Engineer: How does a small protein grip a site that mixes an exposed strand edge, hydrophobic side chains and scattered charges? The target is a bacterial fluoroacetyl-CoA thioesterase: MEFNFKEGTSIFKEAKVTENDTALKMGSGDLEVYATPAMIALMENTAKSSVIHELPVGYTTVGIEMNVKHIKGSPVGANIKCSAILIKADGKKLFFDIEASDDEGPIGNGSHIRYVVNSDDFMKRIKI

The starting minibinder has 86 residues: GILEKIVADVEDMVRRRGLKVQSKSEGKEAQVLAWGDTKQEPEDAEAEAARILSSYPEVKEVKFDPFLLEKDGELNWNLFIVIILR

Computed backbone of the complex, before any changes:
Amino acid sequence: MEFNFKEGTSIFKEAKVTENDTALKMGSGDLEVYATPAMIALMENTAKSSVIHELPVGYTTVGIEMNVKHIKGSPVGANIKCSAILIKADGKKLFFDIEASDDEGPIGNGSHIRYVVNSDDFMKRIKI
Amino acid sequence: GILEKIVADVEDMVRRRGLKVQSKSEGKEAQVLAWGDTKQEPEDAEAEAARILSSYPEVKEVKFDPFLLEKDGELNWNLFIVIILR
């Protein structure tokens, strides 16, 4: 099946840091600050959302690589803005640039690769 | 069929709110994309879509995915809805 993605498309998601999103609560660190894995989850979700409406019914993407830097801490209550840009589509392989910021500026950035899969086919391979 | 009726009800609600909408379906799954400029908030449409969809016992699962899209120098509110039948 051929897919036709628009490279350069940019989407944004916003999130407010909750107590459940802290390193302390998630167990990734000892401090009550925005957890790196929480930022990564938002980044991955943003990339997923940026292409999902261009897929046929029954298709999704799965993450296969995430390479990120978390360069600034954010407190509980901070507003996080995340953007994802599809920079290249190579068949089923989708390459993204991802950036996150809080109210005071950049907090992280990175690259992400997702792969297009048929949901049922993918789940069958895992079970077998 | 019933999925087409369910989708039509959601689409009609979206259009009555002044938002744009498109949909596609296959088998037991439908996908609805609603959008408008930043003065129109799809979150209100999300709540009303949830009320509509909860009235159908045939619906097994609904997922909502709100986001902002930049297009032609404008930010648009988007709401992507996945509807799965039993």
């Amino acid at each position: 099946m051929e897919f036709n993605f628009k490279e350069g498309t940019s989407i944004f998601k916003e999130a407010k840091v909750t107590e459940n999103d802290t390193a302390l609560k998630m167990g990734s660190g000892d401090l009550e600050v925005y957890a790196t894995p929480a930022m990564i989850a938002l980044m991955e979700n943003t990339a997923k959302s940026s292409v999902i409406h261009e897929l046929p019914v029954g298709y999704t993407t799965v993450g296969i690589e995430m390479n990120v830097k978390h360069i600034k801490g954010s407190p509980v209550g901070a507003n996080i803005k995340c953007s994802a840009i599809l920079i290249k589509a190579d068949g089923k392989k989708l390459f993204f640039d991802i950036e996150a910021s809080d109210d005071e500026g950049p907090i992280g950035n990175g690259s992400h690769i997702r792969y297009v899969v048929n949901s049922d086919d993918f789940m069958k391979r895992i079970k077998i | 069929g019933i999925l087409e009726k369910i989708v039509a009800d959601v689409e009609d609600m979206v259009r009555r709110r002044g938002l744009k909408v498109q949909s596609k379906s296959e088998g037991k799954e439908a996908q609805v994309l609603a959008w408008g400029d930043t003065k129109q908030e799809p979150e209100d449409a999300e709540a009303e879509a949830a009320r509509i969809l909860s009235s159908y016992p045939e619906v097994k699962e609904v997922k909502f995915d709100p986001f902002l899209l930049e297009k032609d120098g404008e930010l648009n509110w988007n709401l992507f809805i996945v509807i799965i039948l039993r």

Analyst: Backbone hydrogen bonds, packing and charge all have to fit one pose. Every structure and effect on binding here is a computed prediction, not a measurement.

Engineer: What does mutating Asp65 to Ile, on the binder's third strand, do?

Analyst: It is predicted to destabilize the complex severely. Asp65 forms a salt bridge with target Lys13 and a hydrogen bond with target Ser49. Isoleucine's side chain can make neither, and the design has no reliable pose.

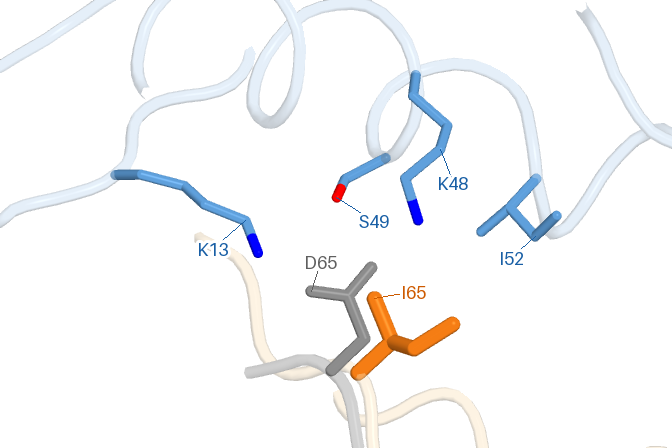
Asp65 to Ile, with the old side chain gray, the new one orange, and target Lys13, Lys48, Ser49 and Ile52 blue. Throughout, dashed lines are the polar contacts of just the one model drawn; a bond that most other predictions lack is treated as absent in the text.

Engineer: And Asp65 to Glu?

Analyst: The modelled interaction gets weaker, and the binder's placement is uncertain. Glutamate keeps the charge but adds a methylene, so reaching target Lys13 and Ser49 properly may depend on aspartate's length.

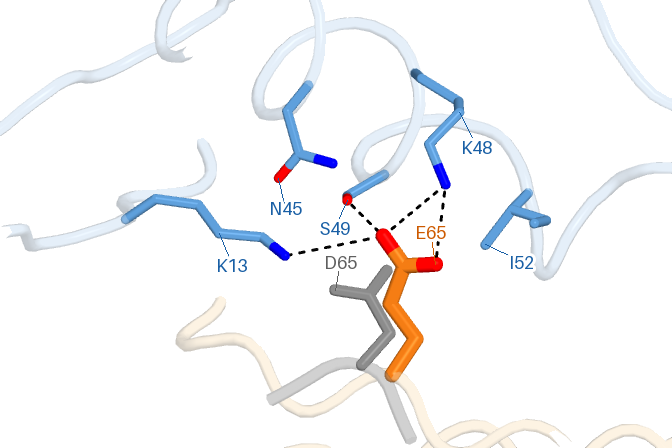
Asp65 to Glu near target Lys13, Lys48 and Ser49.

Engineer: What about Gln31 to Leu, on the second strand, with Phe67 to Gln, on the third?

Analyst: A large predicted loss. Gln31 rests against target Val57, and Phe67 against target Ile11 and Lys13. The new design cannot be placed with confidence, and either mutation could be responsible.

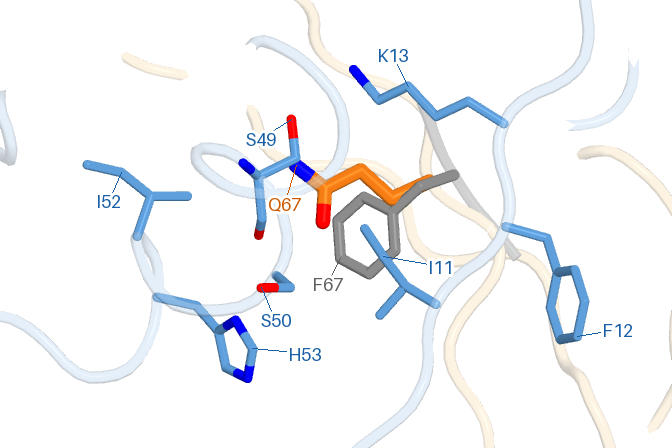
Phe67 to Gln, overlaid on the earlier pose, near target Ile11, Phe12 and Lys13.

Engineer: How does Glu26 to His, on the first strand, fare?

Analyst: It is predicted to strengthen binding greatly, and this design becomes the parent sequence for further mutations. Glu26 touches target Val57, whereas His26 has no steady partner. The binder shifts, bringing its Leu33, Trp35 and Phe67 against target Ile52, His53 and Ser49, respectively, while its Lys24 loses hold. The benefit may come from that repositioning.

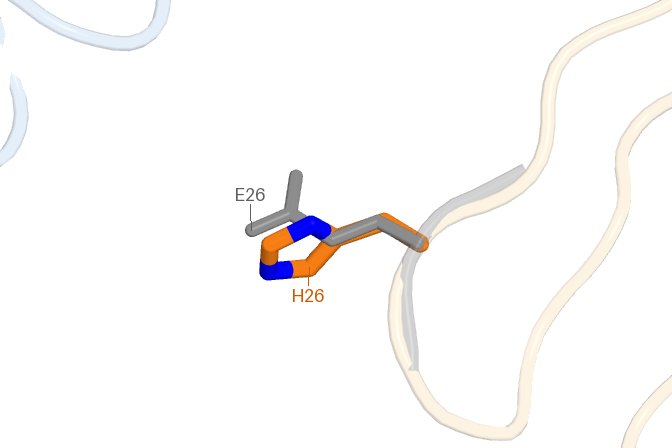
Glu26 to His, with the old binder superimposed on the new pose.

Engineer: What happens with Phe67 to Tyr?

Analyst: The modelled interaction gets stronger, so Tyr67 joins the parent sequence. Both rings contact target Ile11, Lys13 and Ser49, leaving the hydroxyl's role unclear. Elsewhere, binder Lys24 regains its hydrogen bonds to the backbone of target His53 and Leu55 and its contact with target Val57, while the recent contacts of binder Leu33 and Trp35 disappear.

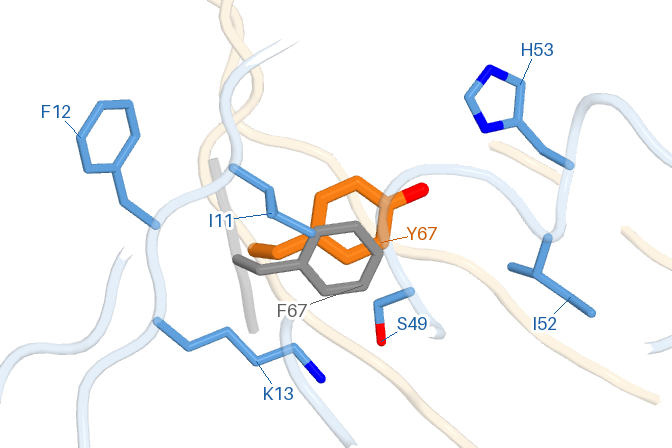
Phe67 to Tyr beside target Ile11, Lys13 and Ser49.

Engineer: And Asn78 to Trp, on the fourth strand?

Analyst: It is predicted to weaken binding sharply. Asn78 has no steady contact, and tryptophan reaches target His53. However, binder Lys39 and Lys71 lose their salt bridges to target Glu14 and Glu54, and Lys71 approaches the like-charged target Lys6. Accommodating the bulky ring probably costs more than its packing returns.

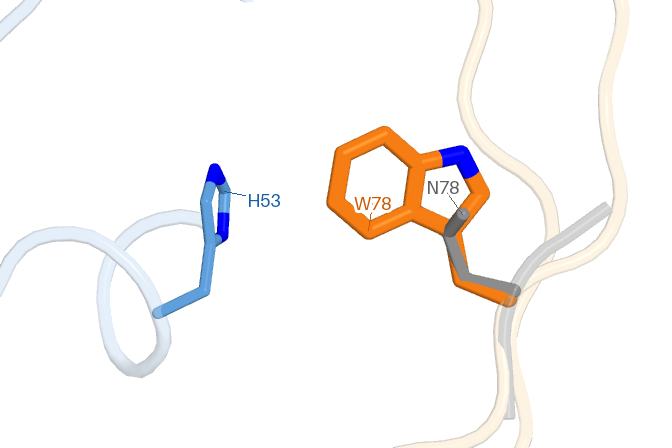
Asn78 to Trp beside target His53.

Engineer: What about Tyr67 to Trp with Glu70 to Arg, both on the third strand?

Analyst: Together they are predicted to destabilize the complex. Trp67 extends its packing to target Ile52 and His53, but binder position 70 loses its backbone hydrogen bond with target Ser10, and the arginine sits near target Lys81, another positive charge. Neither mutation can be blamed alone.

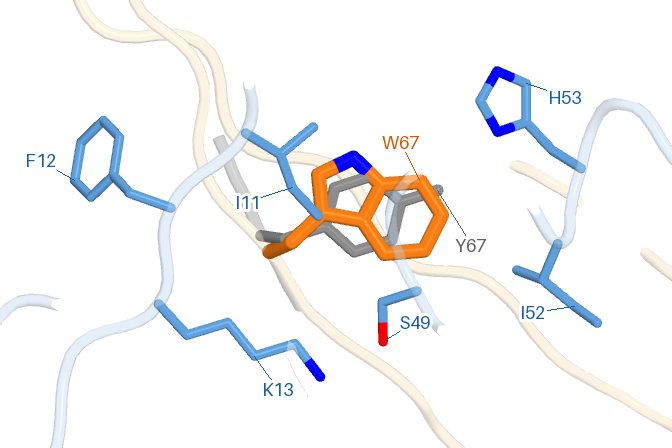
Tyr67 to Trp near target Ile11, Lys13, Ile52 and His53.

Engineer: What does Gln31 to Asn do?

Analyst: The modelled interaction gets much weaker. The shorter amide still touches target Val57, but binder Lys24 loses its contacts with target His53, Leu55 and Val57. Glutamine's reach may help seat this side of the sheet.

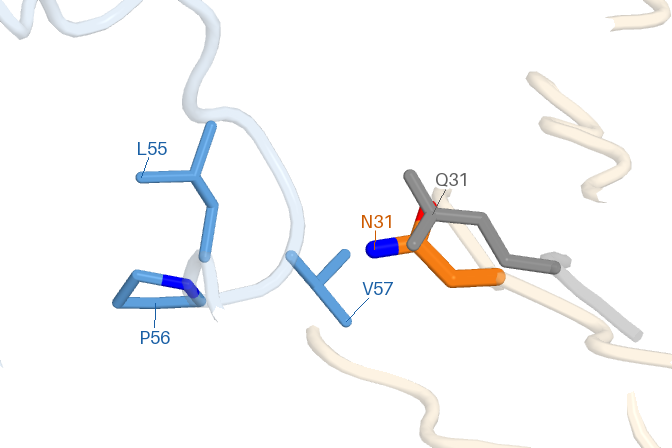
Gln31 to Asn beside target Leu55, Pro56 and Val57.

Engineer: And Gln31 to Lys?

Analyst: The predicted loss is again large, with no dependable pose. Lysine has length but would bring a charge toward target Val57. Both substitutions suggest a preference for a neutral side chain of glutamine's size.

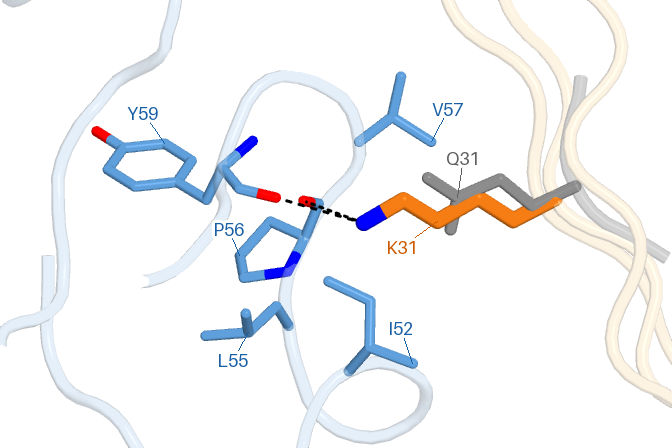
Gln31 to Lys near target Leu55, Val57 and Tyr59.

Engineer: How about Asp9 to Glu, in the first helix, with Glu70 to Arg?

Analyst: Predicted binding is essentially unchanged, and the parent sequence stays. Neither acid at binder position 9 steadily contacts the target. Arg70 here keeps the bond to target Ser10, which uses only backbone atoms.

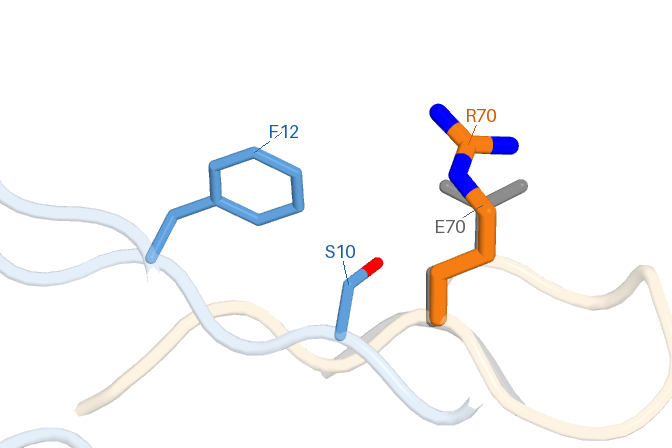
Glu70 to Arg beside target Ser10 and Phe12.

Engineer: And Pro42 to Met, in the second helix, with Glu70 to Arg?

Analyst: This pair is predicted to stabilize the complex, and both enter the parent sequence. The contacts do not explain why: binder position 42 has no steady partner before or after, and the bond to target Ser10 persists. Replacing proline might suit the helix, but no design tests that alone.

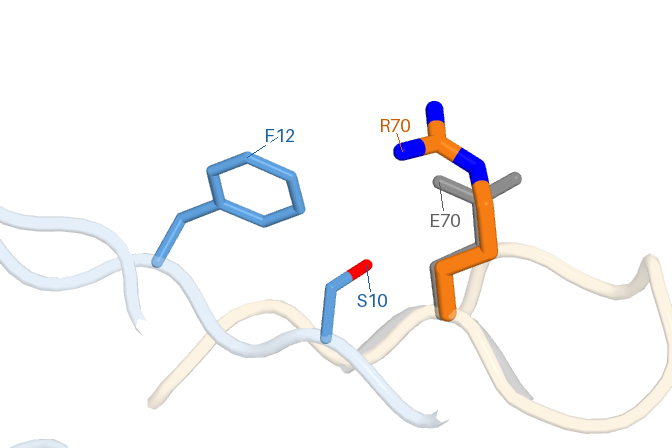
Glu70 to Arg with target Ser10 and Phe12.

Engineer: What about Lys39 to Tyr, in that helix, with Leu68 to Ile, on the third strand?

Analyst: A large predicted loss. Tyr39 gives up the salt bridge to target Glu14, while Ile68 retains leucine's backbone bond and packing with target Phe12. Binder Lys71 also loses its bridge to target Glu54. Lost charge pairing is a plausible cause, though isoleucine's branching could contribute.

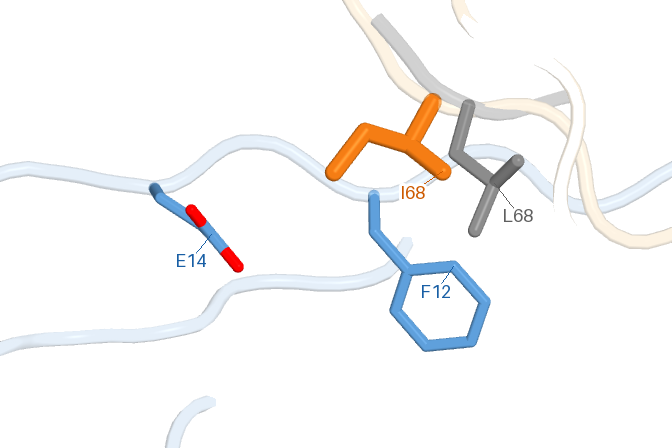
Leu68 to Ile beside target Phe12 and Glu14.

Engineer: What follows from Glu29 to Gln, on the second strand, with Phe80 to Lys, on the fourth?

Analyst: They are predicted to weaken binding greatly. Binder position 29 lets go of target Val57. Phe80 lies against target Ile52 and His53, whereas Lys80 ends up near target Lys48, possibly trading packing for repulsion.

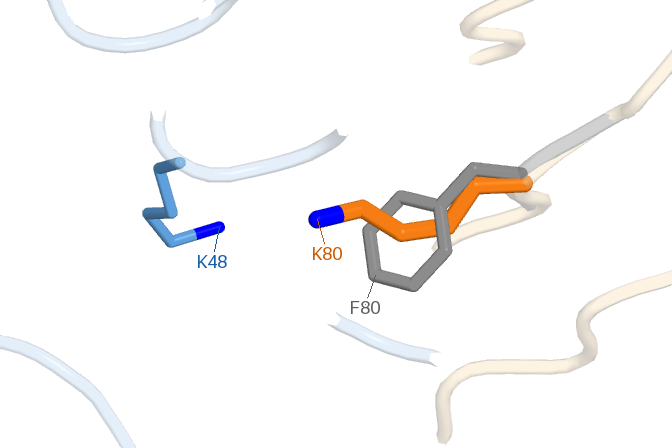
Phe80 to Lys near target Lys48, with the old binder superimposed on the new pose.

Engineer: And Phe80 to Asn alone?

Analyst: The modelled interaction gets weaker. The small polar side chain only grazes target Ile52 and no longer covers target His53, suggesting that the ring itself matters.

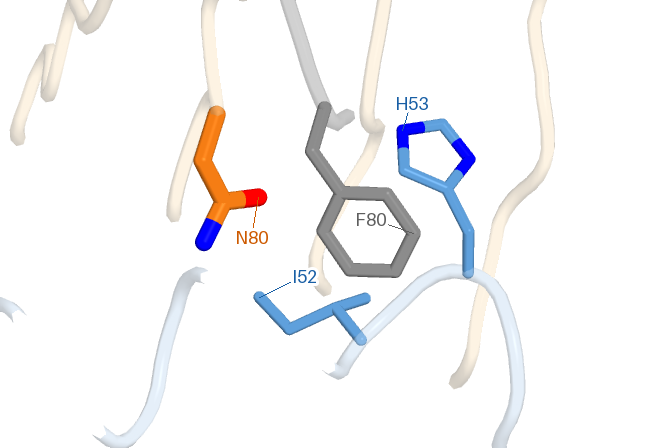
Phe80 to Asn beside target Ile52 and His53.

Engineer: What does Lys71 to Arg, on the third strand, do?

Analyst: Predicted binding stays about level, so the parent sequence keeps lysine. Arginine preserves the salt bridge to target Glu54 and adds contact with target Lys6, without evident benefit.

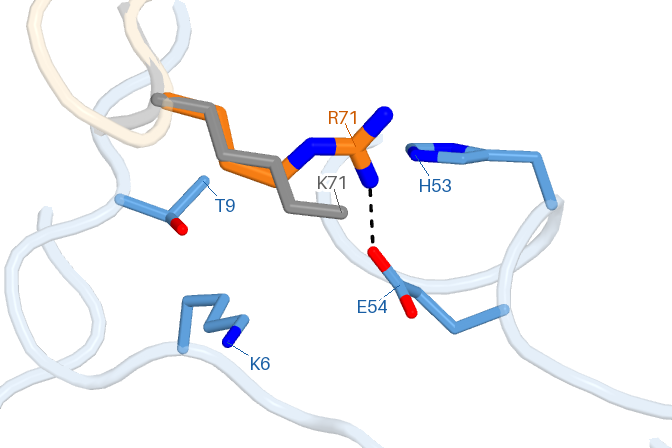
Lys71 to Arg near target Lys6 and Glu54.

Engineer: And Ser25 to Ile, on the first strand?

Analyst: It is predicted to destabilize the complex. Serine just brushes target Val57 and isoleucine has no steady contact, so the interface offers little explanation.

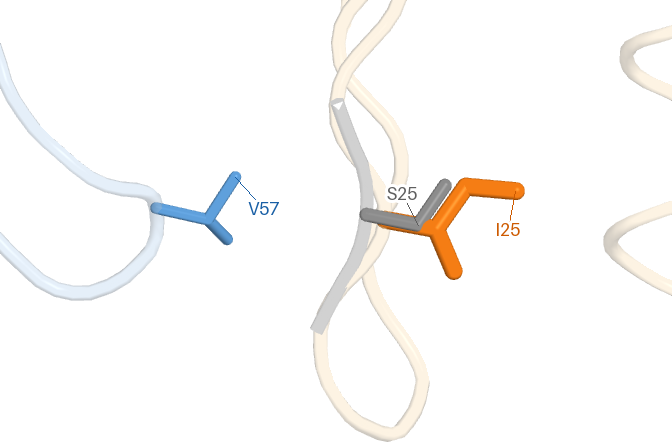
Ser25 to Ile near target Val57.

Engineer: How about Glu29 to Leu with Phe80 to His?

Analyst: A predicted loss. Leu29 leaves target Val57, as does binder Gln31, and His80 holds target Ile52 but not His53. The smaller, more polar ring may cover that patch poorly, though either mutation could matter.

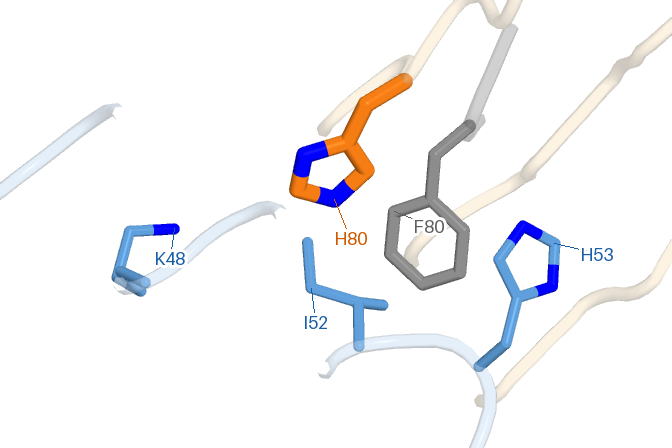
Phe80 to His near target Lys48, Ile52 and His53.

Engineer: And Glu29 to Met with Phe80 to Leu?

Analyst: These are also predicted to weaken binding. Met29 has no steady hold on target Val57, and Leu80 keeps target Ile52 while missing His53. Hydrophobicity alone may not replace the original shapes, but the two effects cannot be separated.

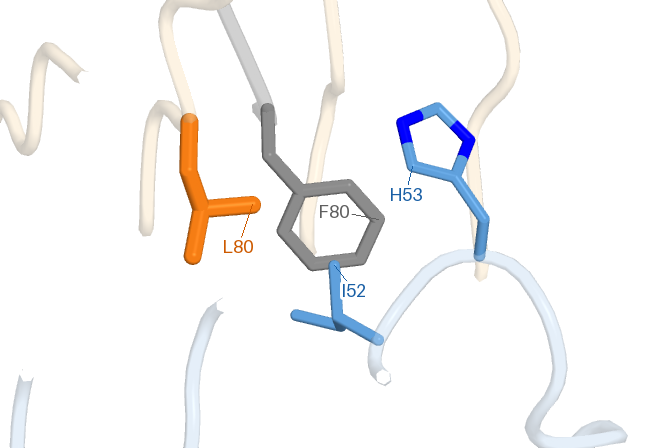
Phe80 to Leu beside target Ile52 and His53.

Engineer: Which design comes out best overall?

Analyst: The one carrying Glu26 to His, Pro42 to Met, Phe67 to Tyr and Glu70 to Arg, a large predicted gain over the start. Its interface is confidently modelled, with binder His26 now against target Val57. Its sequence is: GILEKIVADVEDMVRRRGLKVQSKSHGKEAQVLAWGDTKQEMEDAEAEAARILSSYPEVKEVKFDPYLLRKDGELNWNLFIVIILR

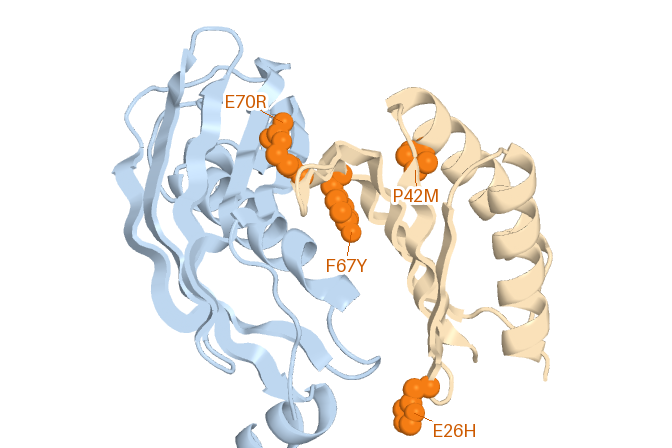
The final complex, with the target pale blue, the binder pale orange and the mutated side chains as orange spheres.

Engineer: What does this target want from a binder?

Analyst: The predictions favor a strand that pairs with the backbone of target Phe12 and Ser10 through binder positions 68 and 70. Around it, they favor a short acid at 65 for target Lys13 and Ser49, tyrosine at 67 over target Ile11 and Lys13, and phenylalanine at 80 across target Ile52 and His53. Positive side chains at 39 and 71 appear to suit target Glu14 and Glu54.

Near target Val57, they favor binder His26 and Gln31, with Glu29 alongside and Lys24 bonding to the target backbone. They disfavor lengthening or removing the acid at 65, shortening or charging 31, tryptophan at 78, isoleucine at 25, and a small polar side chain at 80.